The starting design is an 89-residue minibinder that lays its second and third helices across the strands and adjoining loops of a bacterial DUF4178 domain-containing protein.

Target: MKVMAMALWDLFKNNNHTEDFDPIRDLTLAKLRPGYLVDYDAQTWRVKSYCRYDFGEGYTSEEWELDSGSETRYLEHAHEEGEPQWSWSRRLPLGEIDGNLRQYIIQHDDPPDELTWDNQIYYLDESGPGYMYENGQGPAQEFIYWEFITEINESVLTIEQWGEREFEAWLSVPVQEYEFTSILPGEGGTAE

Starting design: DEELLEELEETLEELEEALEEAEEEAEENGGDMSEDLLRRIQSLFRRIRKLLKRTRNVPEEIRERFEEAEKKYRPLLRRWFKARQARRQ

Predicted starting complex, target first:
């Protein structure tokens, strides 16, 4: 019945008898998919990819890669016990962070407890395992992460290790759902 | 308050026990450990951090025990990651 109900739903949607079930009217930020468009920060962004993270009991997130033609950013929707949170992230080259961070972690099996970026000190707050699901499905890709915060907790610097010499760094700031507008399906959103 | 301190100490004891179990599993399995144990440890750390924020006048002994737990966990986590990387070869 579920499969037949979904097929029947699509039929009703296309035969004007389904006016009360307009998927465009019901689009929310969490329903972004590759190919969709959204306006933020005076730019229009196209969703390029999607993944899901699992960080342990009750701590998961969804992540959308957004491209404006000139910039790439990542929208994240964290699902923690309590209020869900939205964040806006970009990659940082490891070389912009303290010295030889990659070599330091390889040599010491841990980053320093403090990092400096853009004249701000970031303090280690949490480290743990992470599990990422590309497109939200399939086998998990495992990584280790270290989250660093400023003293007033206004931004997060995250280091991730995906392999012996594979590291990524991220800078994240909080955002509000209402700041994202004009969500529209794009070419990719209509691909079968 | 006294109820928060009681919960904090009880949760910290659970964390200390879970970390001992993790050390044993890591030694027996080349650094690897069950996913359930690792997730439980991470959850206990998060709960203790929340309790520490809510609890006034936390005894120094409890803070020291938590710091020791953190020092134990980070090497175990790195050993786990290395063990998982070796299995992917």
């Amino acid at each position: 019945m579920k499969v037949m109900a979904m097929a029947l739903w699509d039929l009703f949607k296309n035969n004007n008898h389904t006016e009360d079930f307009d998927p465009i009217r019901d689009l929310t930020l969490a329903k972004l998919r590759p190919g969709y468009l959204v306006d933020y920060d005076a730019q229009t962004w196209r969703v390029k990819s999607y993944c899901r993270y699992d960080f342990g009991e009750g701590y998961t997130s969804e992540e959308w890669e957004l491209d404006s033609g000139s910039e790439t950013r990542y929208l994240e929707h964290a699902h923690e016990e309590g209020e869900p949170q939205w964040s806006w992230s970009r990659r940082l080259p490891l070389g912009e962070i303290d010295g030889n961070l990659r070599q330091y972690i390889i040599q010491h099996d841990d980053p320093p407890d403090e990092l400096t970026w853009d004249n701000q000190i970031y303090y280690l707050d949490e480290s743990g395992p992470g599990y990422m699901y590309e497109n939200g499905q399939g086998p998990a890709q495992e990584f280790i992460y270290w989250e660093f915060i400023t003293e007033i907790n206004e931004s997060v610097l995250t280091i991730e290790q995906w392999g012996e010499r594979e590291f990524e760094a991220w800078l994240s700031v909080p955002v509000q759902e209402y700041e994202f507008t004009s969500i529209l399906p794009g070419e990719g959103g209509t691909a079968e | 308050d006294e109820e928060l301190l009681e919960e904090l100490e009880e949760t910290l004891e659970e964390l200390e026990e879970a970390l001992e179990e993790a050390e044993e599993e890591a030694e027996e399995n080349g650094g690897d450990m069950s996913e359930d144990l690792l997730r439980r440890i991470q959850s206990l750390f998060r709960r203790i951090r929340k309790l520490l924020k809510r609890t006034r006048n936390v005894p120094e002994e409890i803070r020291e025990r938590f710091e020791e737990a953190e020092k134990k966990y980070r090497p175990l986590l790195r050993r786990w990651f290395k063990a998982r990387q070796a299995r992917r070869q």

The binder's Leu38, Leu77 and Trp80 gather around the target's Pro129, and its Phe81 lies against a neighbouring patch that includes Ile144. Around them, binder arginines pair with the target's acidic side chains. All structures and changes in binding described here come from computer prediction, with no laboratory measurement. Each round makes substitutions in the incumbent, the best binder so far.

## Round 1: Ser43Val + Arg88Trp

The binder's Ser43 rests against the target's Glu57, while Arg88 only grazes Trp162 and Gly163. The modelled interface deteriorates. Val43 touches Gly56 as well as Glu57, but Trp88 finds no lasting partner. Removing a positive charge near an acidic surface may contribute, though the two effects cannot be separated.

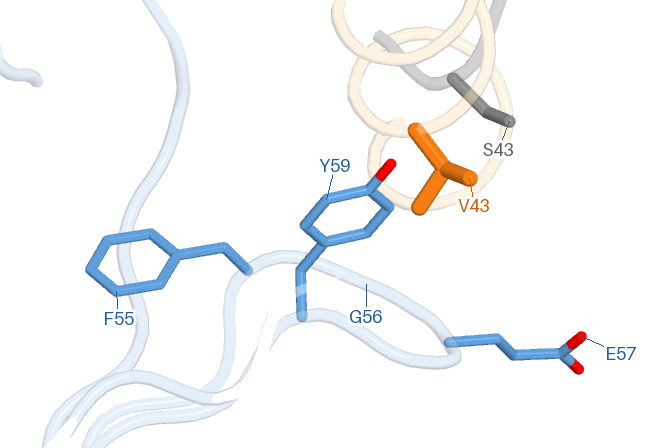
Ser43Val near the target's Gly56 and Glu57, with the old side chain gray, the new one orange and target residues blue. Here and below, any dashes link polar atoms that lie close in one sampled model; the discussion ignores those that don't recur across predictions.

## Round 2: Arg39Phe + Ser43Gly

Arg39 forms a salt bridge with the target's Asp54 and leans on Tyr131; Ser43 touches Glu57. The variant is a better predicted binder and becomes the incumbent. Phe39 lies against the target's Phe55, Gly56 and Tyr131, Gly43 hardly reaches Glu57, and the binder's Arg88 now pairs with Glu142. An aromatic ring plausibly suits the surface over Gly56, which has no side chain, but the credit belongs to the pair.

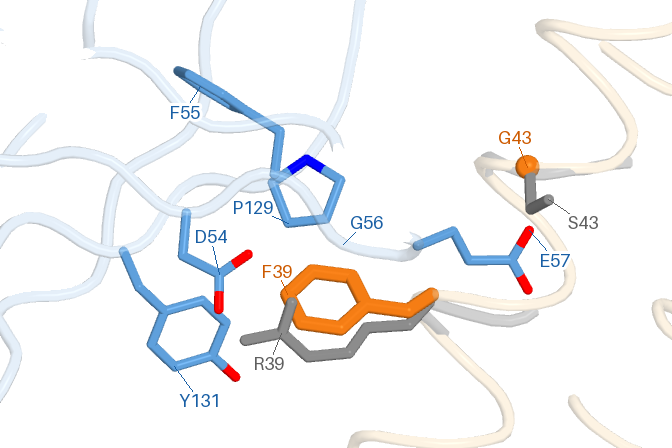
Arg39Phe + Ser43Gly beside the target's Asp54, Phe55, Gly56, Glu57 and Tyr131.

## Round 3: Leu38Arg + Phe39Arg

Leu38 sits on the target's Pro129, and Phe39 on Phe55, Gly56 and Tyr131. This pair is expected to hurt badly. Arg39 recovers the Asp54 salt bridge and Arg38 hydrogen-bonds to Tyr131, but the binder's Arg46 loses its hold on Phe55. The new polar contacts probably cannot repay the cost of burying charges where nonpolar side chains sat.

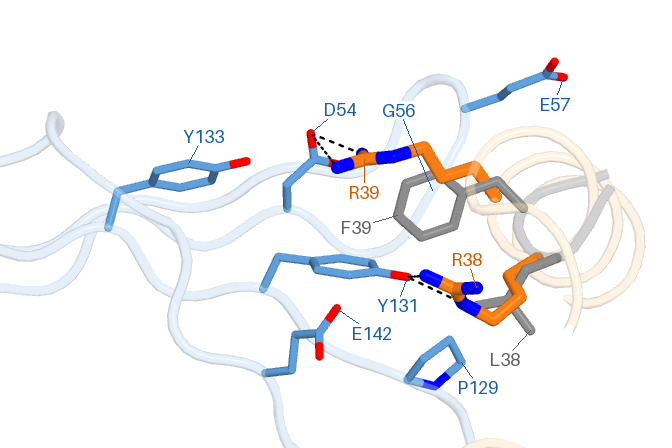
Leu38Arg + Phe39Arg with the target's Asp54, Gly56, Pro129 and Tyr131.

## Round 4: Phe81Thr

Phe81 covers the target's Phe143, Ile144, Gln161, Trp162 and Gly163. With threonine in its place, the modelled interface deteriorates sharply. Thr81 only brushes Ile144, suggesting that a short, polar side chain leaves this patch unfilled.

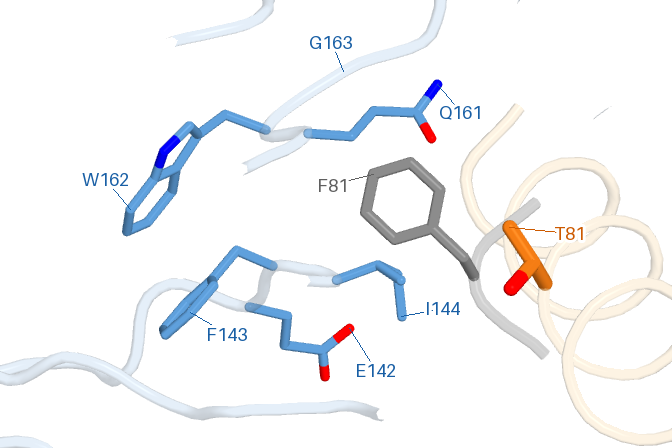
Phe81Thr facing the target's Phe143, Ile144, Gln161, Trp162 and Gly163.

## Round 5: Gln42Asn + Arg46Met

Gln42 touches the target's Pro129 and hydrogen-bonds to Tyr145 and the Ser127 backbone. Arg46 lies along Phe55 and Tyr59, bonding to the Phe55 backbone and pairing with Glu126. Predicted binding is essentially unchanged, so the incumbent stays. Asn42 takes over the Phe55 backbone bond, and Met46 keeps both aromatic contacts. In this combination, the salt bridge appears dispensable.

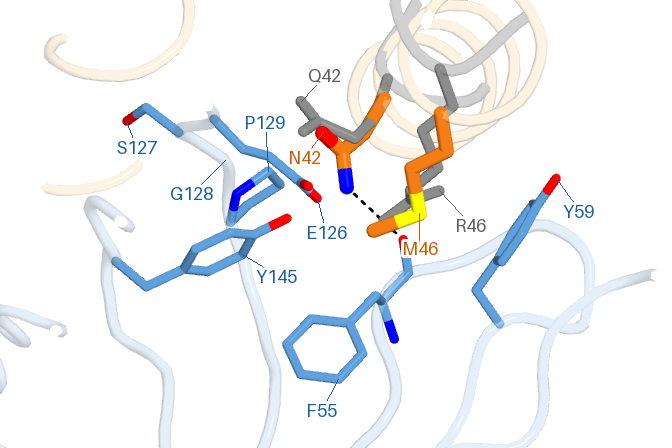
Gln42Asn + Arg46Met among the target's Phe55, Tyr59, Glu126, Ser127 and Pro129.

## Round 6: Phe39Tyr + Leu77Lys

Phe39 contacts the target's Phe55, Gly56 and Tyr131, while Leu77 nestles against Gly128, Pro129 and Ile144. The result is a much poorer predicted binder. Tyr39 keeps the same partners, whereas Lys77 hydrogen-bonds to Ser127 and gives up Pro129 and Ile144. A charge in that nonpolar site is the likelier cause, although neither substitution is tested alone.

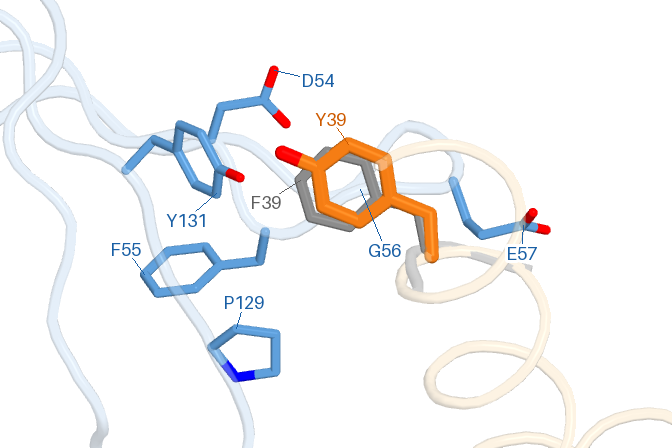
Phe39Tyr against the target's Phe55, Gly56 and Tyr131.

## Round 7: Leu77Ile

This round exchanges Leu77, on the target's Gly128, Pro129 and Ile144, for its isomer. The modelled interface holds steady and the incumbent is retained. Ile77 loses Pro129 but keeps the other two, so similar nonpolar bulk seems sufficient.

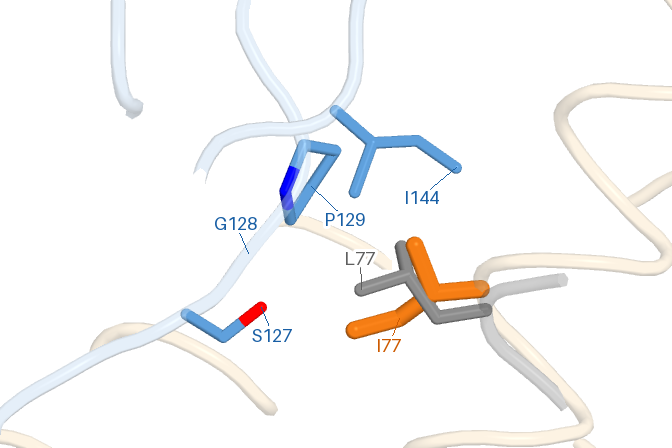
Leu77Ile beside the target's Gly128, Pro129 and Ile144.

## Round 8: Arg78His + Phe81Tyr

Arg78 pairs with the target's Asp109, touches Trp146 and hydrogen-bonds to Gln161; Phe81 fills the patch around Ile144. The substitutions are expected neither to help nor to hurt, and are not kept. His78 hydrogen-bonds to Asp109, while Tyr81 preserves the ring's contacts and bonds to the backbone of Gln161, Trp162 and Gly163. These bonds may merely offset the lost salt bridge or the water they displace.

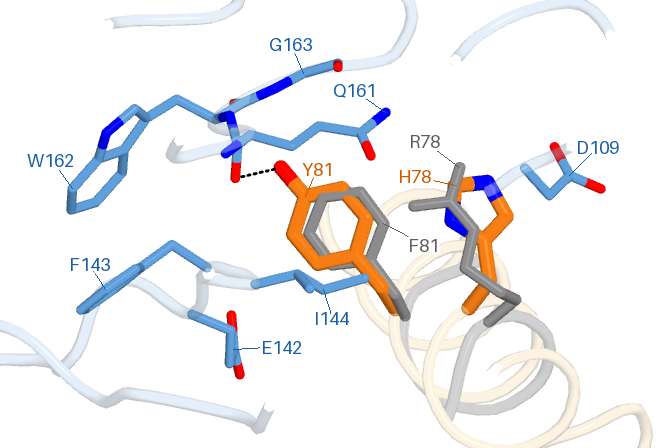
Arg78His + Phe81Tyr with the target's Asp109, Ile144, Gln161, Trp162 and Gly163.

## Round 9: Trp80Arg

Trp80 spans the target's Pro129, Tyr131 and Glu142. Replacing it gives a poorer predicted binder. Arg80 hydrogen-bonds to Tyr131 and forms a salt bridge with Glu142, but leaves Pro129. The broad indole ring probably covers this surface better than a slender, charged chain.

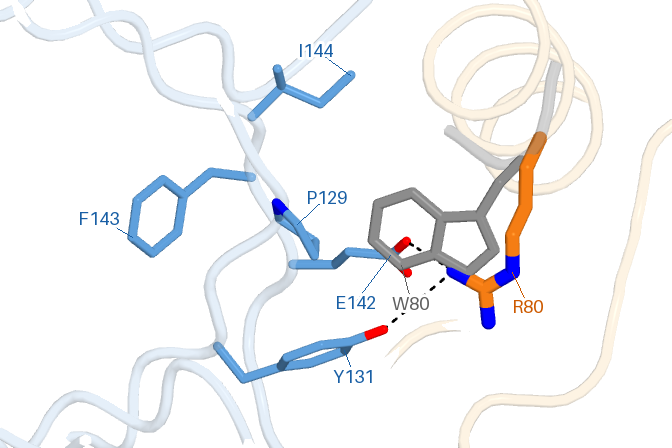
Trp80Arg near the target's Pro129, Tyr131 and Glu142.

## Round 10: Arg46Leu + Trp80Phe

Arg46 engages the target's Phe55, Tyr59 and Glu126, and Trp80 lies over Pro129, Tyr131 and Glu142. The modelled interface deteriorates markedly. Leu46 retains only Tyr59, and Phe80 makes no stable contact. Shortening side chains on both helices at once may remove too much support.

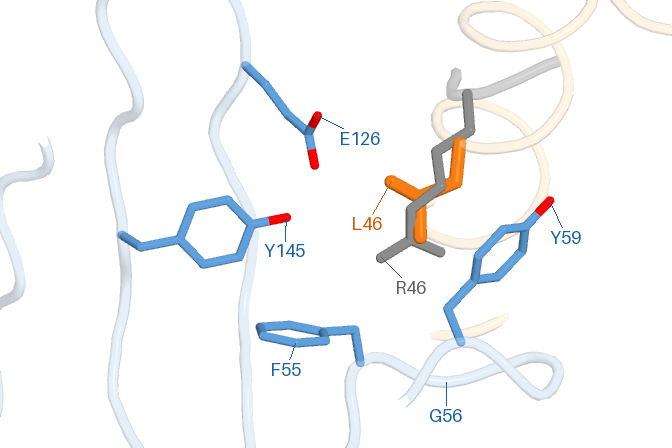
Arg46Leu beside the target's Phe55, Tyr59 and Glu126.

## Round 11: Tyr73Phe

Tyr73 makes only glancing contact with the target's Ser127 and Pro129. Removing its hydroxyl leaves predicted binding about where it was, and tyrosine stays. Phe73 has no consistent partner, as befits a position that seems peripheral in this incumbent.

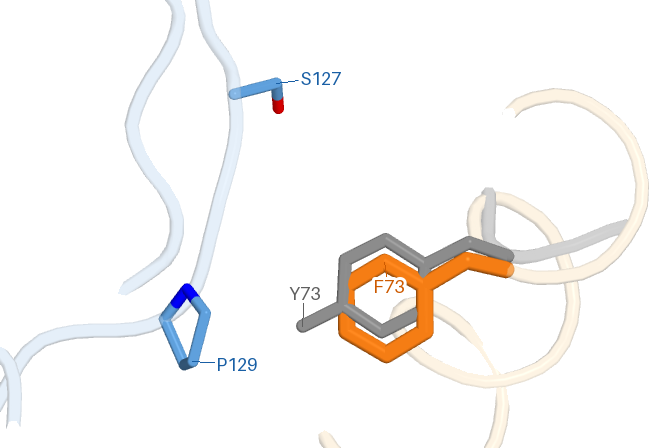
Tyr73Phe near the target's Ser127 and Pro129.

## Round 12: Leu77Ala + Trp80Tyr

Leu77 and Trp80 both touch the target's Pro129, with the leucine also reaching Gly128 and Ile144, and the tryptophan Tyr131 and Glu142. Changing both is expected to hurt severely. The binder can no longer be placed with confidence, so no new contacts can be described. Shrinking two neighbours may hollow out the centre of the interface.

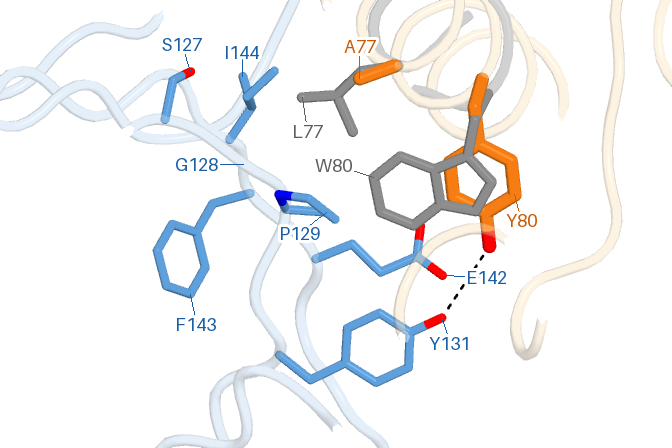
Leu77Ala + Trp80Tyr with the target's Pro129, Tyr131, Glu142 and Ile144.

## Round 13: Trp80Phe + Arg88Leu

Trp80 and Arg88 share the target's Glu142, the first through packing and the second through a salt bridge. This variant is a far poorer predicted binder. Neither Phe80 nor Leu88 keeps a dependable contact, which may leave this side of the third helix poorly anchored.

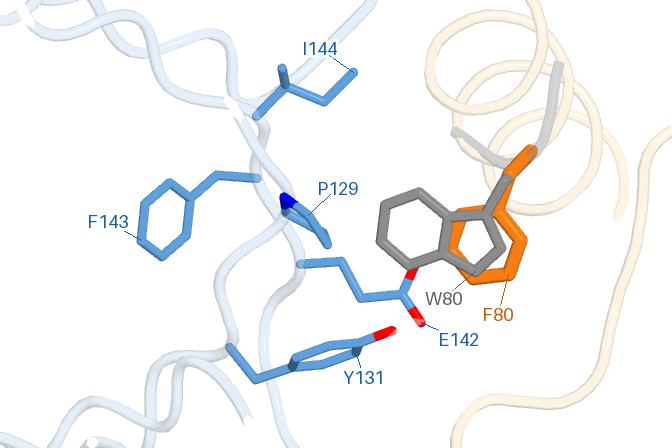
Trp80Phe near the target's Pro129, Tyr131 and Glu142.

## Round 14: Arg78Met + Trp80Phe

Arg78 contacts the target's Asp109, Trp146 and Gln161, while Trp80 covers Pro129, Tyr131 and Glu142. The modelled interface is about as good as the incumbent's, which remains in place. Phe80 just skims Tyr131, but Met78 packs against Asp109, Ile144 and Trp146. That added nonpolar contact may compensate for the smaller ring; in any case, Phe80 does not always bring a predicted loss.

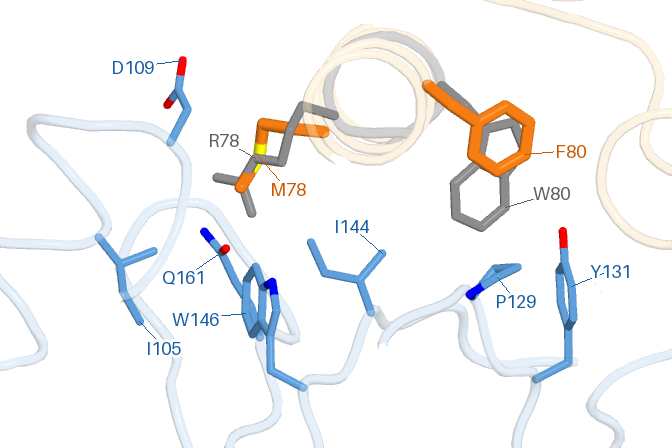
Arg78Met + Trp80Phe among the target's Asp109, Tyr131, Ile144 and Trp146.

## Round 15: Arg46Lys

Arg46 touches the target's Phe55 and Tyr59 and pairs with Glu126. Lysine is expected to make little difference and is not adopted. It keeps Tyr59 and the salt bridge while releasing Phe55. Together with the methionine variant, this suggests that a long, flexible chain matters more than arginine's particular bonds.

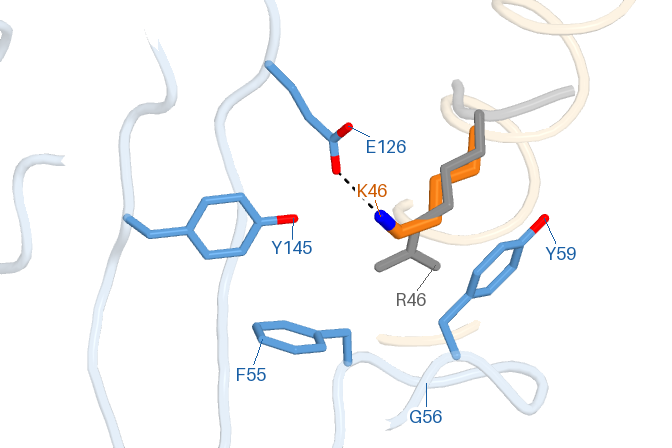
Arg46Lys with the target's Phe55, Tyr59 and Glu126.

## Round 16: Phe81Leu

Phe81 lies across the target's Phe143, Ile144, Gln161, Trp162 and Gly163. The modelled interface improves, giving a new incumbent. Leu81 contacts Glu142, Ile144 and Gln161, and the binder's Gln85 gains a hydrogen bond to the Trp162 backbone. Other polar contacts disappear, so the contacts do not fully explain the gain. Leucine may let the helix settle better while still supplying the nonpolar bulk that threonine lacks.

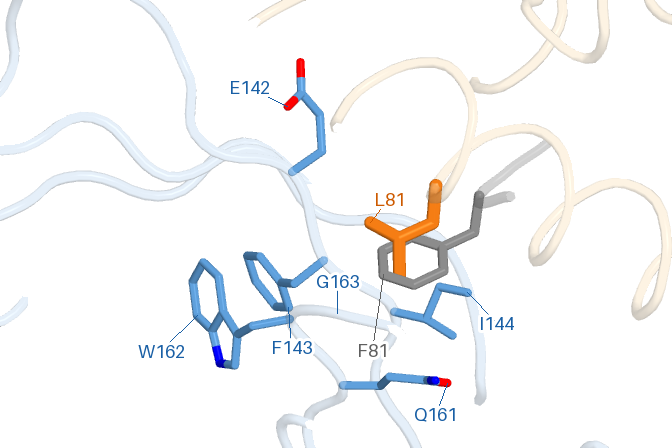
Phe81Leu facing the target's Glu142, Ile144, Gln161 and Trp162.

## Round 17: Gln42Ala + Arg78Asn

Gln42 touches the target's Pro129 and bonds to the Ser127 backbone, while Arg78 forms a salt bridge with Asp109. The pair is expected to help and is carried forward. Ala42 stays on Pro129, and Asn78 touches Asp109 and hydrogen-bonds to Gln161. The binder's Phe39 now reaches Pro129 and Gly130, although its Arg46 loses the Glu126 salt bridge. Smaller side chains may allow a closer fit, but their separate contributions are unknown.

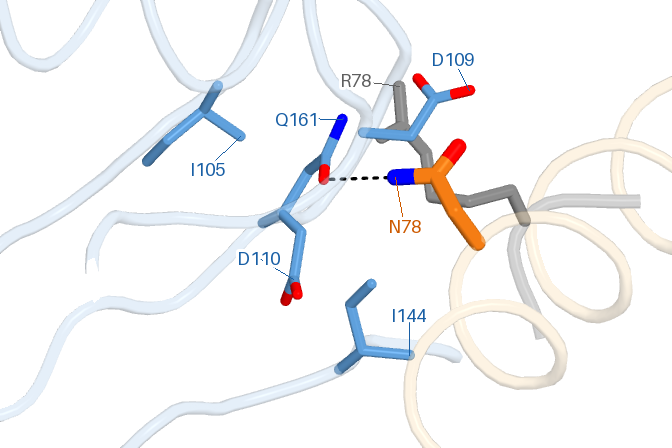
Arg78Asn beside the target's Asp109 and Gln161.

## What the predictions favor

The best design carries Arg39Phe + Gln42Ala + Ser43Gly + Arg78Asn + Phe81Leu. It is a far better predicted binder than the start, with a confidently modelled interface.

Final design: DEELLEELEETLEELEEALEEAEEEAEENGGDMSEDLLFRIAGLFRRIRKLLKRTRNVPEEIRERFEEAEKKYRPLLNRWLKARQARRQ

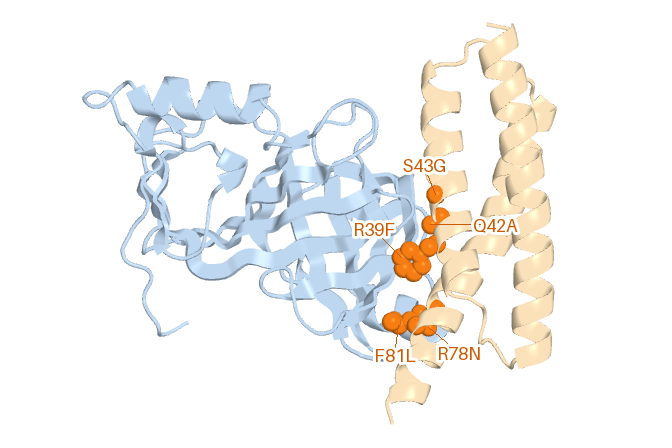
The final complex, with the target pale blue, the binder pale orange and side chains that differ from the start as orange spheres.

The predictions favor a nonpolar centre over the target's Pro129, Tyr131 and Ile144. On the binder, that means leucine at 38, phenylalanine at 39, leucine or isoleucine at 77, tryptophan as the safest choice at 80, and leucine ahead of an aromatic ring at 81. Small residues fit at 42 and 43, and asparagine at 78, though each was adopted as part of a pair. Position 46 appears to suit a long chain lying against the target's Tyr59.

At the rim, the binder's Arg74, Lys82, Arg84 and Arg88 complement the target's Asp110, Asp113, Asp109 and Glu142, yet salt bridges at binder positions 39, 46 and 78 can be given up. The changes to avoid are those that put charge into the nonpolar centre, cut position 81 down to a short polar residue, or shrink Trp80 without adding packing nearby.